A tyrosine stands out among the mostly aliphatic and polar side chains of a helical site on MntR, a transcriptional regulator from Spirochaetales. This site is the target of a 70-residue minibinder. All structures and binding outcomes described here are computed, and none has been measured.

Target sequence: MSDASTETALTESMQMYLKAIHQVQTRKGAARVTDIAAIAAVNKASVSAALKVLAAKNLVNYAPYDLVTLTDEGHGIAEELDRRFRTLTRFMIDVLGLPADQAEENACSLEHDVSASLSSRLSRFIEYYEACAKPKFRWAAEAGDFCIDPDDEQPSN

Starting binder sequence: GKSENKALIKRLYAIELAAISADGQDDDLLKDAEELKKDVDEELKKEPSPSIRKVKEKVDKLYEKLKRRQ

The predicted pose of the binder on its target:
Amino acid sequence: MSDASTETALTESMQMYLKAIHQVQTRKGAARVTDIAAIAAVNKASVSAALKVLAAKNLVNYAPYDLVTLTDEGHGIAEELDRRFRTLTRFMIDVLGLPADQAEENACSLEHDVSASLSSRLSRFIEYYEACAKPKFRWAAEAGDFCIDPDDEQPSN
Amino acid sequence: GKSENKALIKRLYAIELAAISADGQDDDLLKDAEELKKDVDEELKKEPSPSIRKVKEKVDKLYEKLKRRQ
């Protein structure tokens, strides 16, 4: 039985490529080997070798014209990673008050390691937090700490 | 610092997957690994950290594996 931690370690390299292909495909309609090579900062021959591995796993369509698209399975993996990235980024910015560049950097680092259940709970918490007209706490950049909004939550007595 | 470390890790991942290919005797792949090894060594000198040391261990092992294929 495959272990989730073992599969995660073995698939981080695959996830990096799937995310890169998804990103270009979303923007331009299709990815080319040269686009992927630029994102990964390796030469085209290395990308071509990696794409053969992904195609053998039915995660990409690697056509004779150097066009690369995701299969349905590859697309599903890439969309999950994108969703984790967005959820982590929103949590760090909207709830924790981190600067956007720091939030994106940390989200990029964490997206491979966060579980689907953790990502789901963070998403639900963000929805709850944003639905509050006046959340109980917020990050106060001027103070460099969280604070409780005194307007609504003062004890009457 | 952390930004450079993430870029180096991305390059490591790119080369690792390529190395699984049945055509493991690729001079271009070895060149990519050599350049990565050099850049990791420079980053380690510039800004040592536990994470960059871990990357160096992985890159050195990967480079030696690829070199033996030659």

In the starting model, the binder's first helix lays Ala14 and Leu17 against target Tyr17, while Asp32 on its second helix hydrogen-bonds to target Asn43 and Ser46. Each round makes substitutions in the best binder so far, the incumbent, and is judged against it.

Round 1 combines R11L and D28E and is predicted to weaken binding greatly. In the incumbent, Arg11 rests on target Ala41, and Asp28 meets target Asn43 and Ala45. The variant cannot be placed reliably on the target, so its contacts are unknown and neither substitution can be singled out.

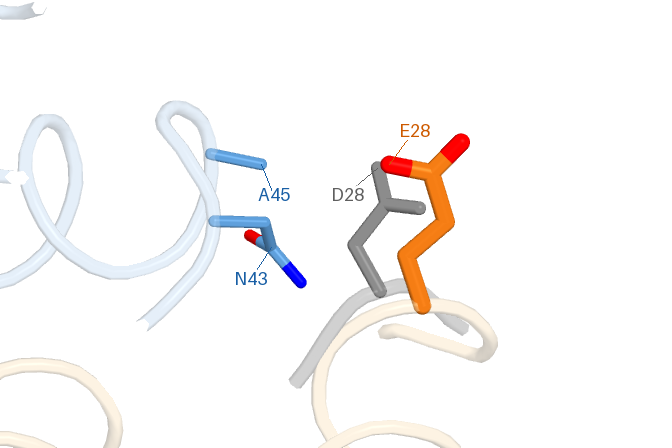
D28E laid onto the earlier design's pose, with the old side chain in gray, the new one in orange, and target Asn43 and Ala45 in blue. Each close-up shows one of several predicted models, with close polar atoms joined by dashes; only those that persist from model to model count as bonds in the text.

Round 2 introduces K2E, K10F, Y13T and L29E, and predicted binding is sharply reduced. Binder Lys10 and Tyr13 originally cover target Met16, with Tyr13 also hydrogen-bonding to target Glu12, whereas binder Lys2 and Leu29 only graze the site. No dependable pose emerges. Disturbed packing around the methionine is one possible cause among several.

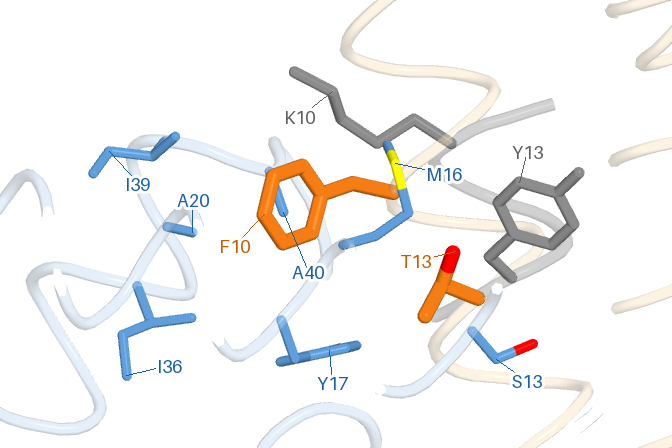
Y13T and K10F near target Ser13, Met16, Tyr17, Ile39 and Ala40.

In round 3, K2L, R11P, E16Y and L17I are expected to reduce affinity substantially. The incumbent's Glu16 hydrogen-bonds to target Ser13, and its Leu17 fills a largely hydrophobic pocket formed by target Ser13, Met14, Tyr17, Ala50, Val53 and Leu54. The variant has no credible binding mode. Proline may distort the first helix, and isoleucine may fit the pocket poorly.

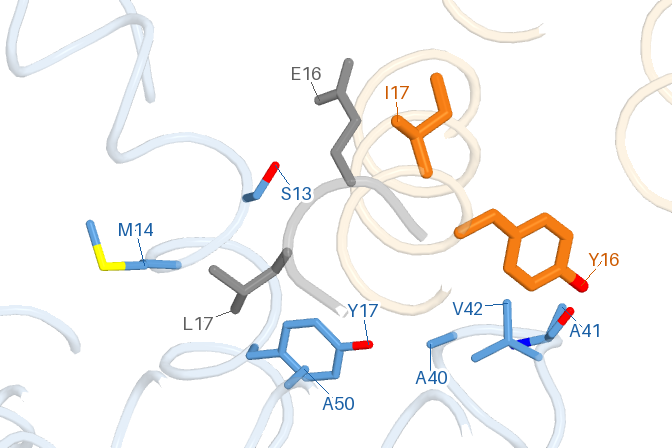
L17I and E16Y laid onto the earlier pose, near target Ser13, Met14, Tyr17 and Ala50.

Round 4 pairs K2P with A18G, and the modelled interface improves. Binder position 2 only brushes target Glu105 before and after. Binder Ala18 had rested on target Ser46; Gly18 instead lightly touches target Ala49 and Ala50, and binder Leu29 now settles against the serine. Removing the methyl group may allow a closer fit, although proline could also help by starting the first helix. Both substitutions are carried forward.

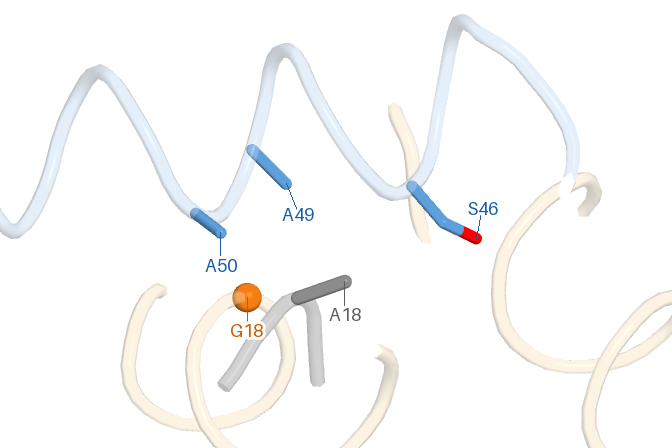
A18G beside target Ser46, Ala49 and Ala50.

With E16K and Q25E in round 5, predicted binding is greatly reduced. Binder Glu16 now only skims target Ala9 and Ser13, while Gln25, in the loop after the binder's first helix, lies against target Ala49. Both substitutions alter charge at the edge of the interface, but without a trustworthy pose the contacts do not explain the loss.

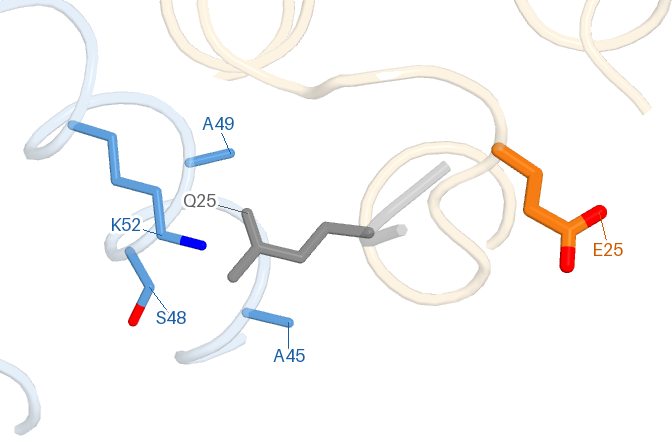
Q25E laid onto the earlier pose, near target Ala45, Ser48, Ala49 and Lys52.

Round 6 tests I15R and L17V, which are predicted to weaken binding markedly. The incumbent's Ile15 leans on target Val42, and its Leu17 occupies the pocket beside target Tyr17. The variant's placement is uncertain. Arginine brings charge to a nonpolar contact and valine has less reach than leucine, so either could cost hydrophobic packing.

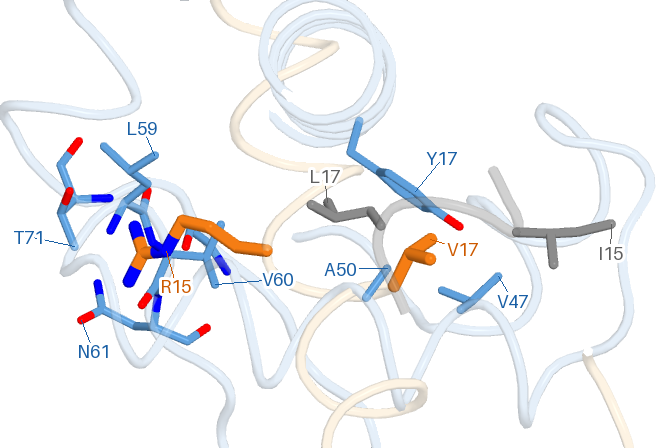
L17V and I15R laid onto the earlier pose, with target residues including Tyr17, Val47 and Ala50.

Round 7 brings I15V and E16D, and the modelled interface deteriorates severely. Binder Val15 scarcely reaches target Val42, against which isoleucine had packed. Binder Asp16 gains a hydrogen bond to target Ser13, and the binder's N-terminal end gains contacts with target Asp101, Gln102 and Glu105. These gains apparently cannot offset the looser packing, or perhaps the lower helix propensity of both new residues.

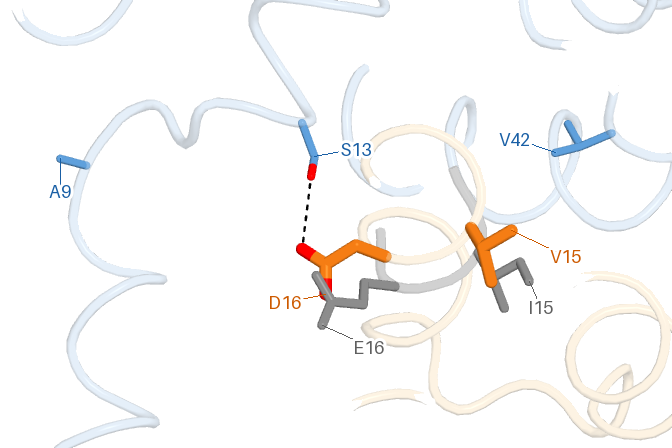
E16D and I15V with target Ala9, Ser13 and Val42.

In round 8, R11G and L17F are expected to reduce affinity greatly. Glycine removes the binder side chain that lay on target Ala41, and phenylalanine replaces the pocket leucine with a larger, rigid ring. No reliable complex is obtained. Either a more flexible helix or a crowded pocket could be responsible.

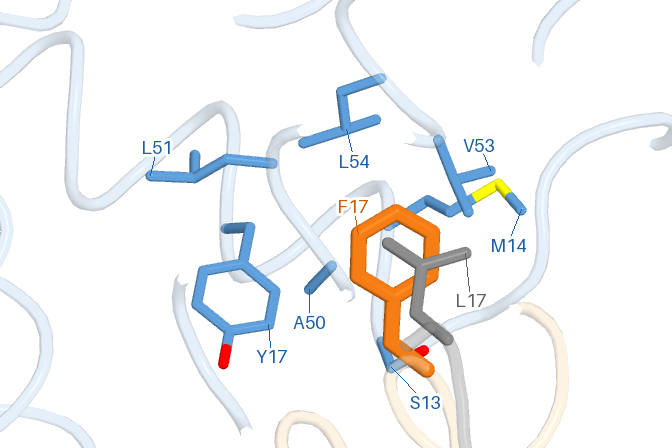
L17F among target Met14, Tyr17, Ala50, Leu51, Val53 and Leu54.

Round 9 couples L17F with L29T, and predicted binding is much reduced. Besides altering the pocket residue, this shortens the second-helix side chain that rests on target Ser46, and the binder finds no settled position. Phenylalanine is common to this loss and the previous one, which casts suspicion on it without isolating it.

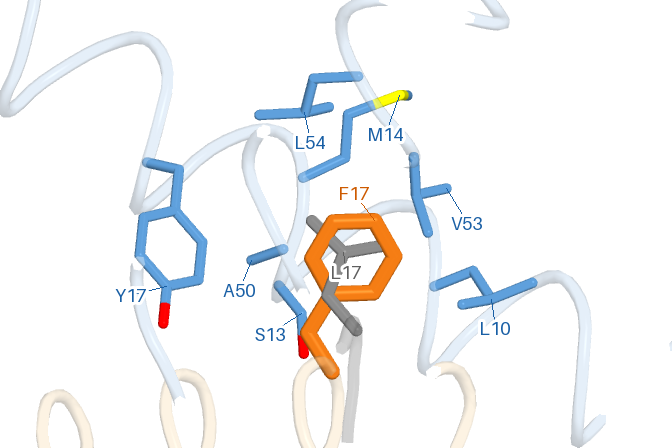
L17F with target Leu10, Met14, Tyr17, Ala50, Val53 and Leu54.

The substitutions of round 10, K6L and Y13V, are predicted to weaken binding considerably. In the incumbent, Lys6 forms a salt bridge with target Glu105 and a hydrogen bond with target Ser109, while Tyr13 engages target Glu12 and Ser13. The new pose is too uncertain to interpret. Neither replacement has a polar side chain, and the β-branched valine may also destabilize the helix.

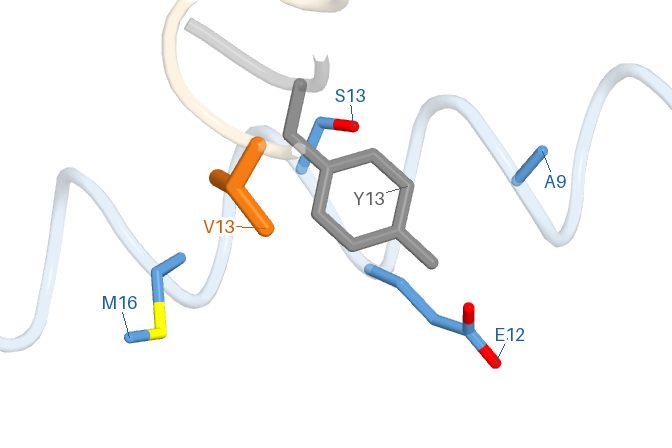
Y13V near target Ala9, Glu12, Ser13 and Met16.

Round 11 introduces K10P and L17Q, and expected affinity falls steeply. Binder Lys10 had lain along target Met16, and binder Leu17 in the pocket; the replacements cannot be located with confidence. A mid-helix proline breaks backbone hydrogen bonding, and a glutamine amide is costly to bury, making both plausible causes.

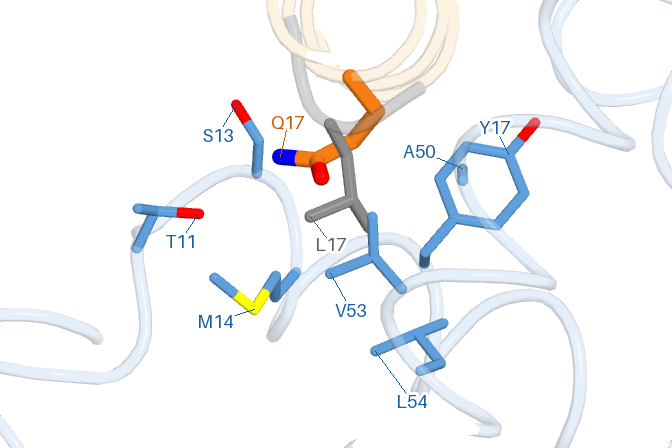
L17Q among target Ser13, Met14, Tyr17, Ala50, Val53 and Leu54.

In round 12, K10L and L17F are predicted to weaken binding greatly. The same contacts with target Met16 and the pocket are at stake, and again no convincing pose forms. Phenylalanine has now fared badly with three different partners, suggesting that the pocket selects for shape as well as hydrophobicity.

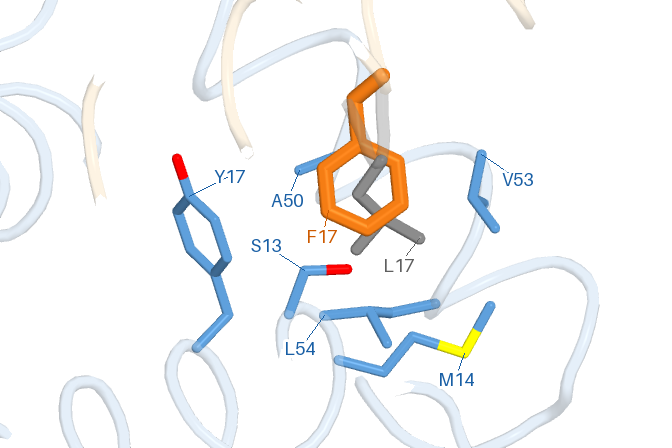
L17F beside target Ser13, Met14, Tyr17, Ala50, Val53 and Leu54.

Round 13 places D28Q and L29Y in the second helix, and predicted binding is sharply reduced. The incumbent's Asp28 has a backbone hydrogen bond with target Asn43 and touches target Ala45, while its Leu29 sits on target Ser46. The variant yields no dependable contacts. Larger side chains may be hard to accommodate where the two proteins approach so closely.

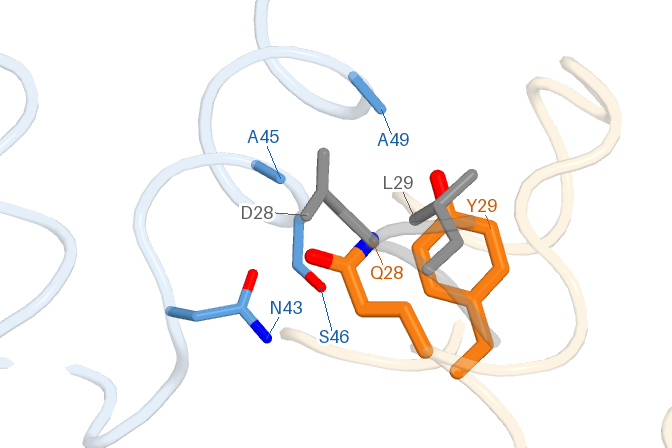
L29Y and D28Q facing target Asn43, Ala45, Ser46 and Ala49.

Round 14 combines Y13Q and S21N and is expected to enhance affinity. Binder Gln13 gives up the tyrosine's contacts with target Glu12 but keeps the packing and backbone hydrogen bond with target Ser13. In the binder's loop, Asn21 only grazes target Val53, as serine did. The contacts do not account for the gain, but they indicate that the aromatic ring is dispensable. Glutamine suits a helix better than the threonine and valine tried earlier, which may explain the contrast. Both substitutions join the incumbent.

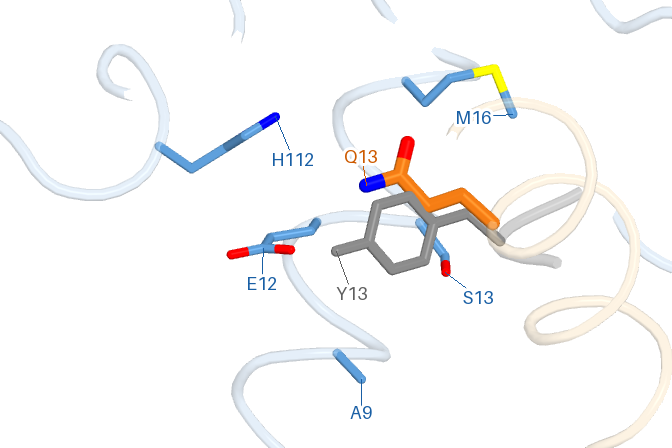
Y13Q with target Ala9, Glu12, Ser13, Met16 and His112.

With N5R and Q25D in round 15, predicted binding is greatly reduced. Binder Asn5 has no persistent contact, whereas binder Gln25 lies on target Ala49 and hydrogen-bonds to its backbone. No reliable pose results. Aspartate, like the glutamate of round 5, lacks glutamine's hydrogen-bond donor, which could explain both losses.

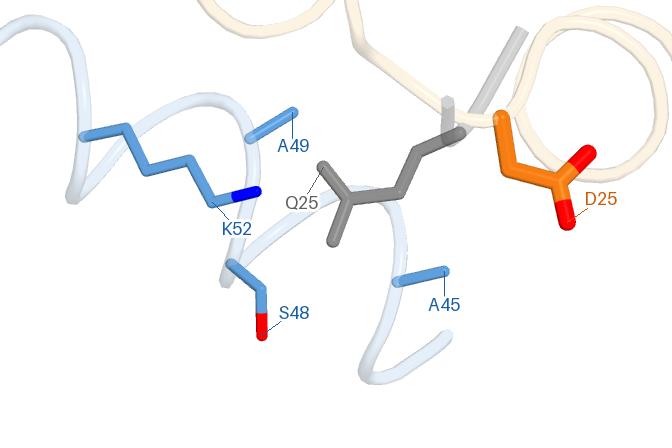
Q25D near target Ala45, Ser48, Ala49 and Lys52.

Round 16 makes N5R, K6R, D28A and S51R, which together are predicted to strengthen binding. Binder positions 5 and 51, previously without lasting contacts, both form salt bridges with target Glu105, and Arg51, on the binder's third helix, also hydrogen-bonds to target Asn106. Binder Arg6 keeps the lysine's contact with target Cys108 and adds a salt bridge to target Glu104. Binder Ala28 loses the backbone hydrogen bond with target Asn43, while binder Pro2, Lys10 and Gln25 gain packing on target Asp101, Ala40 and Ala45, respectively.

Charge pairing with the acidic helix is a likely source of the gain, though no substitution is tested alone. The tolerance of N5R here also points to Q25D as the liability in round 15. All four substitutions are carried forward.

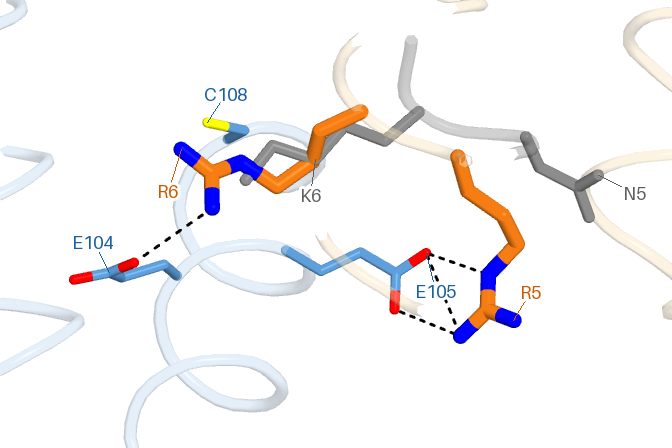
K6R and N5R beside target Glu104, Glu105 and Cys108.

Round 17 tests R6I and A28G, and predicted binding is essentially unchanged. Binder Ile6 still lies against target Glu105 and Cys108 but loses the salt bridge to target Glu104, while binder Gly28 restores the backbone hydrogen bond with target Asn43. The effects may cancel, or both may be small. The incumbent is retained.

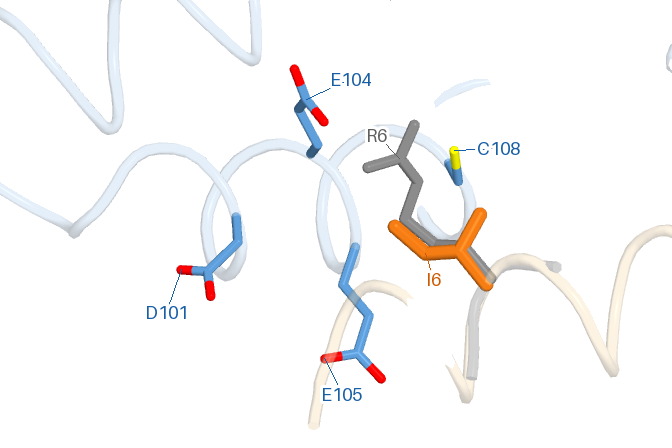
R6I with target Asp101, Glu104, Glu105 and Cys108.

Round 18 pairs L29Y with K31R, and the modelled interface deteriorates substantially. Binder Tyr29 keeps the leucine's contact with target Ser46 and extends to target Ala49, while binder Gln25 loses its packing on target Ala45 and Ala49. Binder Arg31 forfeits only a glancing contact with target Asn43. The ring appears to displace the loop glutamine, consistent with the loss that accompanies L29Y in round 13.

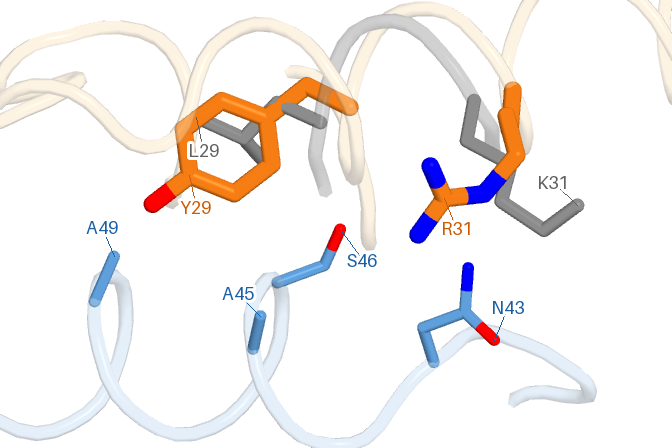
L29Y and K31R near target Asn43, Ala45, Ser46 and Ala49.

In round 19, R5Y, K10T, A14P and I15L are expected to reduce affinity greatly. Binder Tyr5 cannot keep the salt bridge to target Glu105, and binder Arg6 loses its own to target Glu104. Binder Thr10 still touches target Ala40 but no longer reaches target Met16 or Ile39. Binder Pro14 rests on target Tyr17 without alanine's backbone hydrogen bond, and binder Leu15 stays on target Val42. Lost contacts and probable helix strain seem to outweigh gains elsewhere, such as binder Ile20 meeting target Val53.

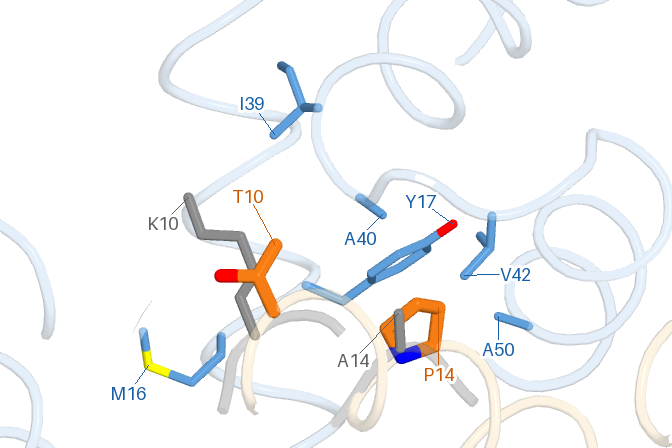
A14P and K10T with target Met16, Tyr17, Ile39, Ala40 and Val42.

The best design overall is that of round 16, which carries K2P, N5R, K6R, Y13Q, A18G, S21N, D28A and S51R. Its interface is modelled with confidence, and its predicted binding is far better than that of the starting design.

Final binder sequence: GPSERRALIKRLQAIELGAINADGQDDALLKDAEELKKDVDEELKKEPSPRIRKVKEKVDKLYEKLKRRQ

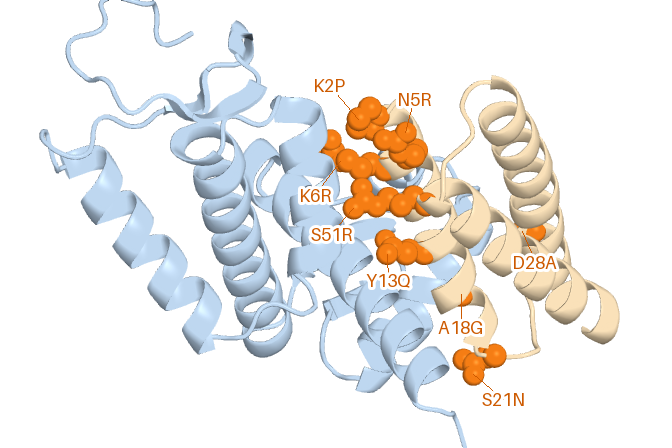
The final complex, with the target in pale blue, the binder in pale orange, and side chains that differ from the start as orange spheres.

Because substitutions always come in groups, preferences at single positions remain inferences. The predictions favor an unbroken first helix that places Leu17 in the pocket beside target Tyr17, a small Ala14 against that tyrosine, and Ile15 on target Val42. Around this core, they favor the binder's long Lys10 and Arg11 over target Met16 and Ala41, and its helix-compatible Gln13 and Glu16 at target Ser13. Along the target stretch from Asn43 to Ala49, the preferred binder has small residues at 18 and 28, glutamine at 25 and leucine at 29. Binder Asp32 also hydrogen-bonds there, although it is never varied. Near target Glu104 and Glu105, the predictions favor arginines at binder positions 5, 6 and 51, with isoleucine tolerated at 6 alongside glycine at 28.

The models disfavor binders with a β-branched, aromatic or polar residue at 17, a replacement for isoleucine at 15, threonine or valine at 13, an acid at 25, tyrosine at 29, or proline within the body of the first helix. On this target, predicted binding is best when the hydrophobic core keeps its shape and positive charge faces the neighboring acidic helix.